Engineer: What surface of the target does this nanobody cover?

Analyst: The target is a DUF429 domain-containing protein from Gemmatimonadetes. The nanobody covers a hydrophobic patch on a helix, along with neighbouring loops and strands dotted with arginines. All structures and outcomes here come from computational prediction, and real binding may differ.

Engineer: The target sequence is: MHDGRRFVAGIDGCKRGWVVVLLELDPDRNLADESWRVVPSFEYVLRLPEEPRFLGVDLPIGLPNVAVPGGRTCDREARRLLGRKRGSSVFAPPVRAVLSADSYTKALALNRASSRHAIGLSRQVYNLVPKLREVHDTMTPILQGRVREVHPELSFMTMNGDRPLAHSKRTAAGKAQRLALLEHHFCRLAEALDWVRSEPAGEDDVIDAYAAAWSAWRMARGRAHYIPEQLQMDSRGLRMGIWY

The starting nanobody, numbered sequentially rather than by an antibody scheme, is: QVQLQESGGGLVQAGGSLRLSCAASGSDFIIIVAGWYRQAPGKEREFVAGISNNGQTFYADSVKGRFTISRDNAKNTVYLQMNSLKPEDTAVYYCAVEAAPSSGTWRSYADSYEYWGQGTQVTVSS

Predicted complex (target, then binder):
């Protein structure tokens, strides 16, 4: 057994499952190795044989019952931190009732009916419902001690001296900025990008999973930040907050 | 390190009641979240009830209205009052806590760990 070794993980969804970036840490919490894989479901993420102490997951954990403008308190705070350029990367998740919807029309109606604001639901957010369902079928309050929400743009902001990145990850310049930041911390990024070419996942899924893993590494070193200031919980006792 | 001691399990007739206790011991810690989980033979462990450090309580749909979770912070003990028990409630019940050093804030939960009890059997006869 690897009693003297510790792992943390970064997790990002992809079309056919979840990209996992694993960081092996030495006893002083310095990076010893990097590895990666795609797993088919969140159940496999929770049962990784490496047993990561912290898993940084790029997906909302904890869902409100009532939709409000701007989403959860942590979503609004993340947008404030990211500013005008990057704040659009933070979406409001659906209300919990949406997880039972079997169509976009039903999901939209449930989200609108949850409050006086009649807040809708984009198709992009609806496309995350299968992943949100996987997570919320298995998450419990105790698991949040190790399975923690991250947002890669907050991770990159922190790598960049607390300054949000100037360019969108969808542009060549934005991708180059993110790769350059990751290259300061990681030695095997190019190998991971080569590996993903043969997987049911994209390069941005690997880049986001690496950013999430970096924030999980900060958790292991006791340096991660958490928003919002005041703790918020959903109706199942899940903390609604973002680590970075 | 935190150690958990569960008690209160046993055999009870359907419609009866049991109270489970989970005493947490150790040096200089706070409980961030506590909960009860159960596992019936051949089934996966499932969430039953939880209580946060601010006293907010949470229940699985299958036990809502019948079970009540509470905690005594002075004793570092978590309770599960189980009323109107059904044969379907038969399982091994596990206490679990997320605990952190007492000097930490909720923002310092990076030093938290999850701790599990050994489990206590609850058997509900018809």
């Amino acid at each position: 057994m690897h009693d003297g070794r510790r792992f943390v993980a970064g997790i990002d969804g992809c079309k056919r499952g979840w990209v996992v970036v694993l960081l092996e840490l030495d006893p002083d919490r310095n990076l010893a190795d990097e590895s990666w894989r795609v797993v088919p479901s969140f159940e496999y993420v929770l049962r990784l044989p490496e047993e990561p102490r912290f898993l940084g997951v790029d997906l909302p954990i904890g869902l409100p019952n009532v939709a409000v403008p701007g989403g959860r308190t942590c979503d609004r705070e993340a947008r404030r931190l990211l500013g005008r350029k990057r704040g659009s990367s933070v979406f409001a998740p659906p209300v919990r009732a949406v997880l039972s919807a079997d169509s976009y029309t039903k999901a939209l109606a449930l989200n609108r009916a949850s409050s006086r604001h009649a807040i809708g639901l984009s198709r992009q957010v609806y496309n995350l419902v299968p992943k949100l369902r996987e997570v919320h079928d298995t998450m419990t309050p105790i698991l949040q001690g190790r399975v923690r929400e991250v947002h890669p743009e907050l991770s990159f902001m922190t790598m960049n001296g607390d300054r949000p990145l100037a360019h969108s990850k969808r542009t060549a310049a934005g991708k180059a900025q993110r790769l350059a930041l990751l290259e300061h911390h990681f030695c095997r990024l190019a190998e991971a990008l080569d590996w993903v070419r043969s997987e049911p996942a994209g390069e941005d899924d690997v880049i986001d999973a690496y950013a999430a893993a970096w924030s999980a590494w900060r958790m292991a070193r006791g340096r991660a930040h958490y928003i919002p200031e005041q703790l918020q919980m959903d109706s199942r006792g899940l903390r609604m907050g973002i680590w970075y | 390190q935190v150690q958990l001691q569960e008690s209160g399990g046993g055999l009870v007739q359907a419609g009866g009641s049991l109270r489970l206790s989970c005493a947490a011991s150790g040096s200089d810690f706070i409980i961030i979240v506590a909960g009860w989980y159960r596992q019936a033979p051949g089934k996966e462990r499932e969430f039953v009830a939880g209580i946060s450090n601010n006293g907010q309580t949470f229940y699985a749909d299958s036990v809502k209205g019948r079970f009540t979770i509470s905690r005594d912070n002075a004793k570092n003990t978590v309770y599960l009052q189980m009323n109107s028990l059904k044969p379907e409630d038969t399982a091994v019940y596990y206490c679990a806590v997320e605990a952190a050093p007492s000097s930490g804030t909720w923002r310092s939960y990076a030093d938290s760990y999850e701790y599990w009890g050994q489990g206590t059997q609850v058997t509900v006869s018809s």

With that as the parent sequence, what happens to binding in the Val33→Pro + Ala110→Ser mutant?

Analyst: It likely drops sharply. In the parent, Val33 of CDR1 rests on the target's Pro141, and Ala110 of CDR3 on its Met219. The mutant cannot be placed reliably on the target. Proline may distort CDR1, or serine may be too polar beside methionine, but the two effects cannot be separated.

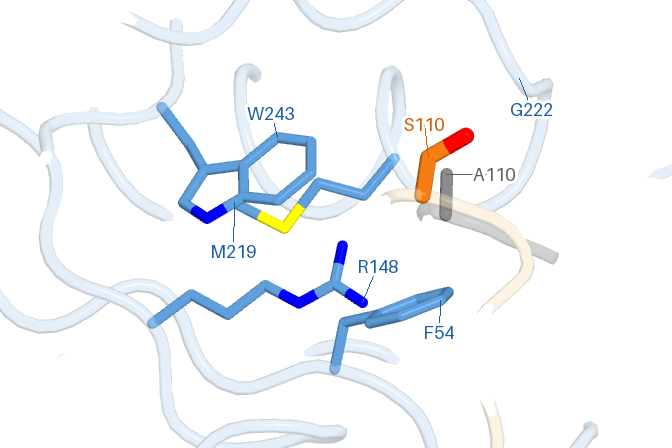
Ala110→Ser is shown near the target's Met219, Gly222 and Trp243, with the old side chain gray, the new one orange and target residues blue. Only one of the repeated predictions is pictured each time, with dashes for its possible hydrogen bonds; the text counts only contacts that most of the models share.

Engineer: Is Phe58→Ile + Glu98→Gln worse at binding than the parent sequence?

Analyst: Yes, it is predicted to be far worse. The binder's Phe58, in CDR2, lies against the target loop carrying Met233, Arg236 and Gly237. Glu98, in CDR3, touches the target's Gly145 and forms a salt bridge with its Arg239. Removing both the flat ring and the charge leaves no dependable binding arrangement.

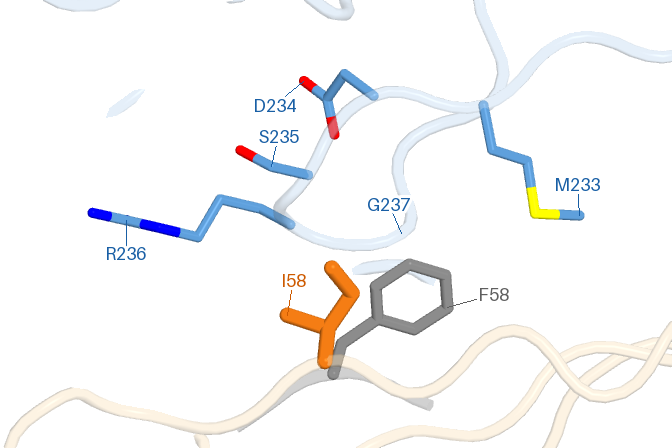
Phe58→Ile is overlaid on the earlier design's pose, beside target residues Met233 to Gly237.

Engineer: Should Ala96→Val + Tyr109→Phe, both in CDR3, bind worse than the parent?

Analyst: Yes, it is expected to bind worse. Ala96 sits against the target's Ile142, while Tyr109 leans on its Trp243 and hydrogen-bonds through the backbone to its Arg148. The mutant's placement is uncertain. Phenylalanine keeps the ring and backbone, so crowding by valine is plausible, although the lost hydroxyl could also matter.

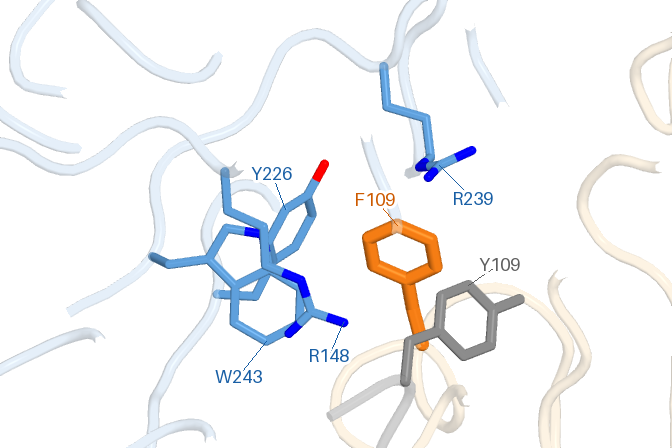
Tyr109→Phe is shown with the target's Arg148, Tyr226, Arg239 and Trp243.

Engineer: If we make Phe58→Tyr + Glu98→Thr, do we lose affinity?

Analyst: Yes, predicted affinity falls steeply, and no clear complex emerges. A ring remains available for the target's Met233 loop, but it gains a hydroxyl, and threonine cannot replace the salt bridge to the target's Arg239. Either could be responsible.

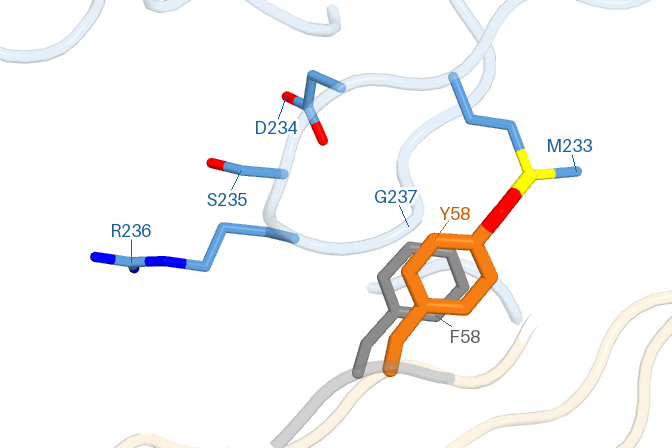
Phe58→Tyr is shown beside target residues Met233 to Gly237.

Engineer: What happens to binding with Phe58→Gly + Tyr109→Gln?

Analyst: It likely goes down a long way. The binder gives up the rings that meet the target's Met233 and Trp243. Losing so much nonpolar surface may explain why it finds no settled position.

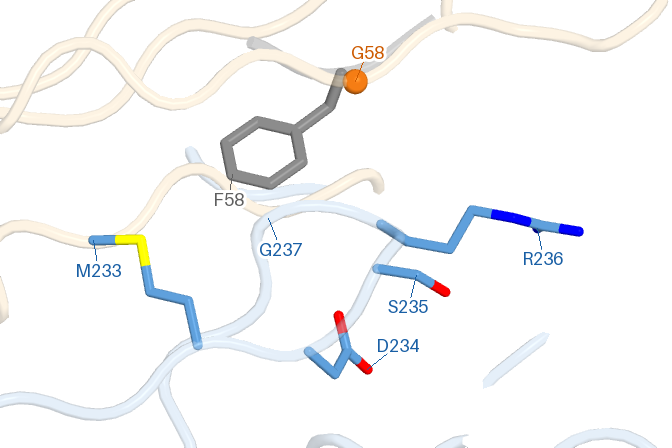
Phe58→Gly is overlaid on the earlier design's pose, next to the target's Met233, Arg236 and Gly237.

Engineer: Is Phe58→Met + Ser112→Lys a worse binder than the parent?

Analyst: Yes, far worse in the prediction. Ser112, in CDR3, hydrogen-bonds to the target's Arg148 and, through its backbone, to Arg53. Lysine would bring positive charge toward those arginines, while methionine trades the ring at 58 for a flexible chain. The new contacts cannot be determined.

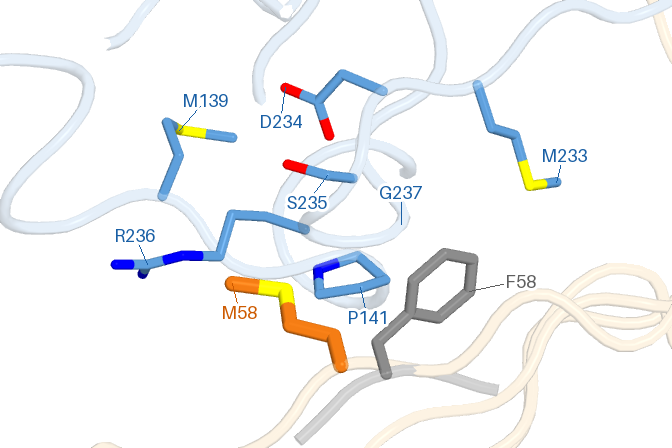
Phe58→Met is shown with the target's Pro141 and Met233 to Gly237.

Engineer: Should we expect weaker binding from Val33→Phe + Phe58→Leu?

Analyst: Yes, much weaker predicted binding, with no trustworthy placement. Phenylalanine may be too bulky where valine meets the target's Pro141, and leucine may cover the target's Met233 loop less well than a ring does.

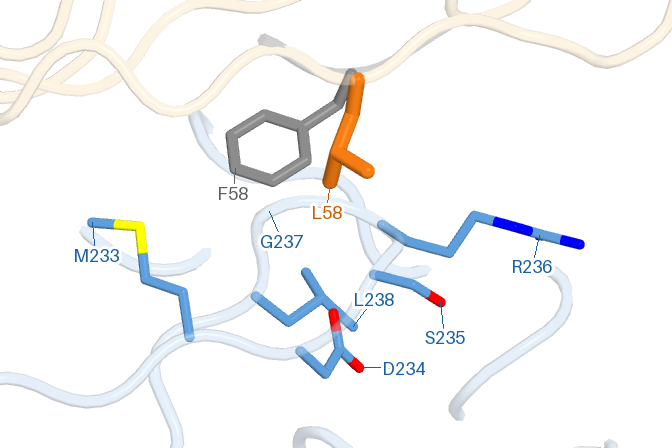
Phe58→Leu is overlaid on the earlier design's pose, beside target residues Met233 to Leu238.

Engineer: If we make Tyr109→Gln alone, do we lose affinity?

Analyst: Yes, modelled affinity falls, and the binding position becomes uncertain. Glutamine could still offer its backbone to the target's Arg148, so the loss probably comes from the tyrosine side chain, which lies against the target's Trp243.

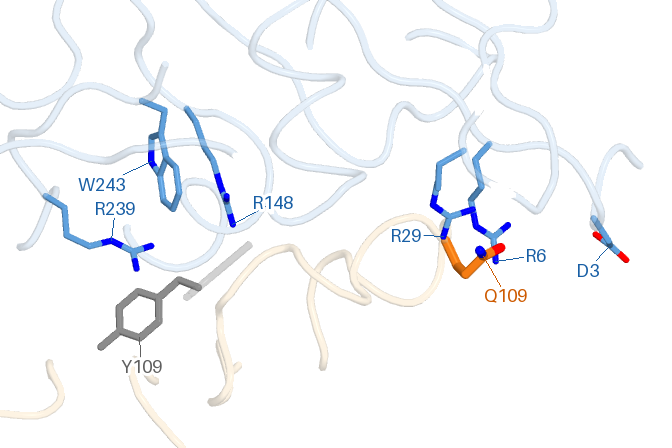
Tyr109→Gln is overlaid on the earlier design's pose, near the target's Arg148, Arg239 and Trp243.

Engineer: What does Tyr113→Glu do to binding?

Analyst: It likely goes up. In CDR3, the tyrosine only grazes the target's Arg53, whereas glutamate forms a salt bridge with it. A marginal contact becomes a pairing of opposite charges, which plausibly explains the gain. This mutant becomes the parent sequence.

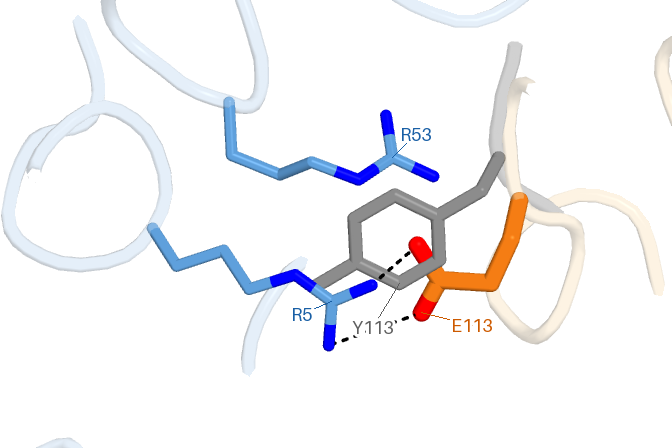
Tyr113→Glu is shown with the target's Arg5 and Arg53.

Engineer: Is Phe58→Pro + Ala110→Trp worse than that new parent?

Analyst: Yes, it is predicted to be far worse. In this parent, Phe58 covers the target's Ser235, Arg236 and Gly237, and Ala110 just brushes its Phe54, Arg148, Met219, Gly222 and Trp243. The mutant has no convincing fit. Tryptophan might overfill that space, but proline removes the aromatic ring and constrains the backbone, which could suffice.

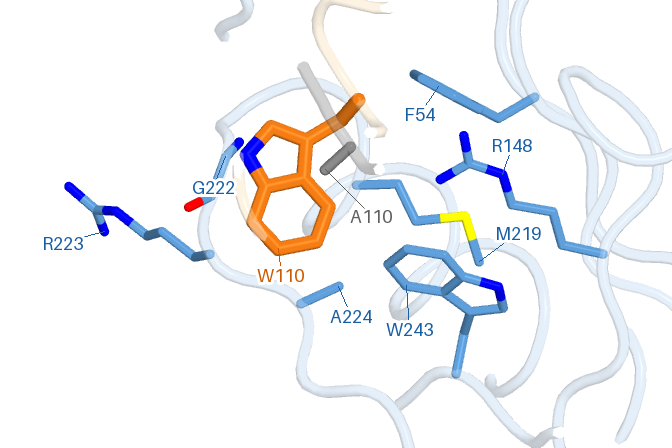
Ala110→Trp is shown among the target's Phe54, Met219, Gly222, Ala224 and Trp243.

Engineer: Should Val97→Met + Ala110→His bind worse than the parent?

Analyst: No, it is expected to bind better. At 97, in CDR3, methionine skims the target's Ile142 just as valine does. Histidine reaches further than alanine, settling against the target's Gly222, Ala224 and Trp243 and hydrogen-bonding to the Gly222 backbone. That suggests a modest polar ring suits this site, though neither replacement appears alone. Both enter the parent sequence.

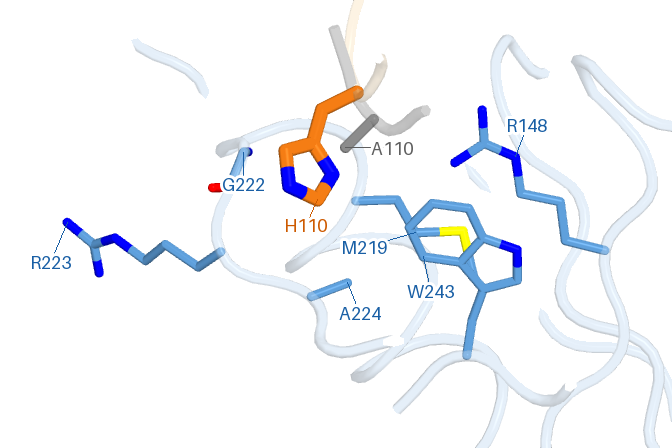
Ala110→His is shown with the target's Met219, Gly222, Ala224 and Trp243.

Engineer: If we make Ile30→Thr + Arg107→Asn, do we lose affinity?

Analyst: No, we gain predicted affinity, and both are carried forward. Neither position 30 in CDR1 nor 107 in CDR3 holds a lasting target contact before or after; Arg107's starting salt bridge to the target's Glu229 is already absent in this parent. The contacts do not explain the gain.

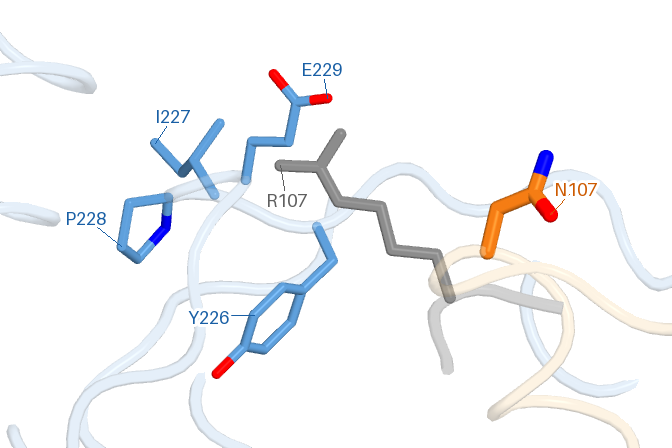
Arg107→Asn is shown with target residues Tyr226 to Glu229.

Engineer: What happens to binding with Val33→Ile?

Analyst: It likely goes up. Both side chains meet the target's Pro141, and isoleucine may fill the space better by adding one carbon while keeping valine's branched shape. The gain comes despite the binder's Trp106 losing contact with the target's Leu231. Ile33 joins the parent sequence.

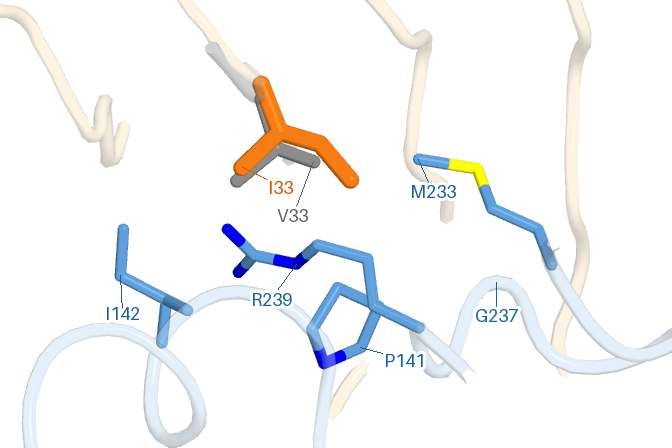
Val33→Ile is shown with the target's Pro141, Ile142 and Met233.

Engineer: Is Ser112→Trp worse at binding than the parent?

Analyst: Yes, it is predicted to be far worse. The parent's Ser112 backbone hydrogen-bonds to the target's Arg53, and with tryptophan no reliable complex appears. A large side chain may keep this stretch of CDR3 from seating, which would also fit the lysine mutant. The parent keeps serine.

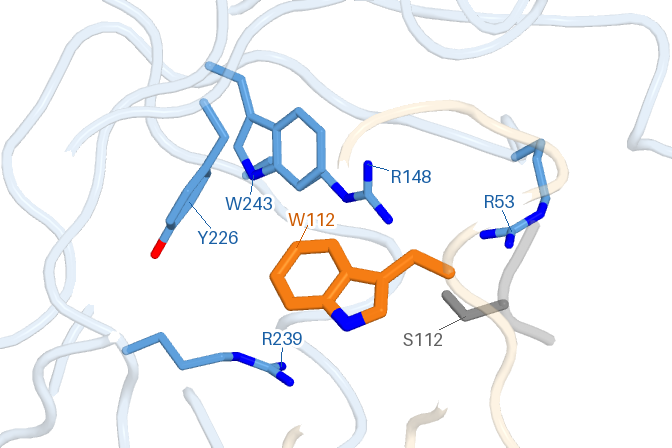
Ser112→Trp is shown with the target's Arg53, Arg148 and Trp243.

Engineer: Which design comes out best, and what does this target want?

Analyst: The best carries Ile30→Thr + Val33→Ile + Val97→Met + Arg107→Asn + Ala110→His + Tyr113→Glu. It is predicted to bind far better than the start, with a confidently modelled interface.

Its sequence is: QVQLQESGGGLVQAGGSLRLSCAASGSDFTIIIAGWYRQAPGKEREFVAGISNNGQTFYADSVKGRFTISRDNAKNTVYLQMNSLKPEDTAVYYCAMEAAPSSGTWNSYHDSEEYWGQGTQVTVSS

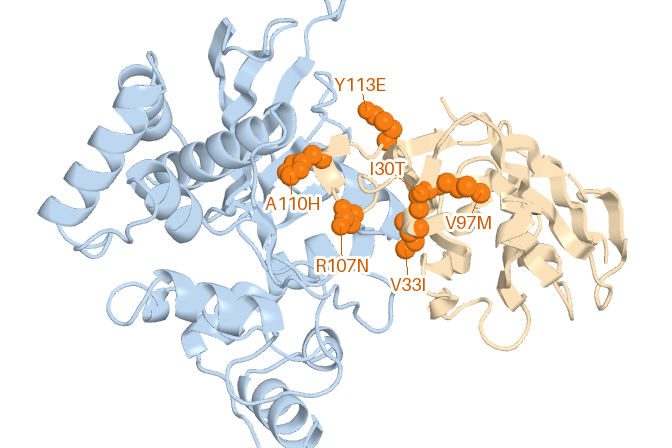
The final complex shows the target in pale blue, the binder in pale orange and the side chains changed from the start as orange spheres.

Analyst: The predictions favor hydrophobic cover for the target's Pro141 and Ile142, supplied by the binder's Ile33 and Ala96 and framework residues Tyr37, Phe47 and Trp116. They favor the binder's Phe58 against the target's Met233 loop, and its Tyr109 and His110 against the target's Trp243. In the final design, histidine's backbone partner on the target is Ala224.

Around these, the favored design offers acids to the target's arginines: binder Glu113 to Arg53, Glu114 to Arg146, Glu98 to Arg239, Asp61 to Arg236 and Glu44 to Arg47, although Glu44 also lies near the target's like-charged Glu43.

The predictions argue against bulk at binder position 112 and against trading Tyr109 for glutamine. They also suggest keeping Phe58 and Glu98 and avoiding proline or a large ring at 33, with less certainty, since those replacements always come paired with another.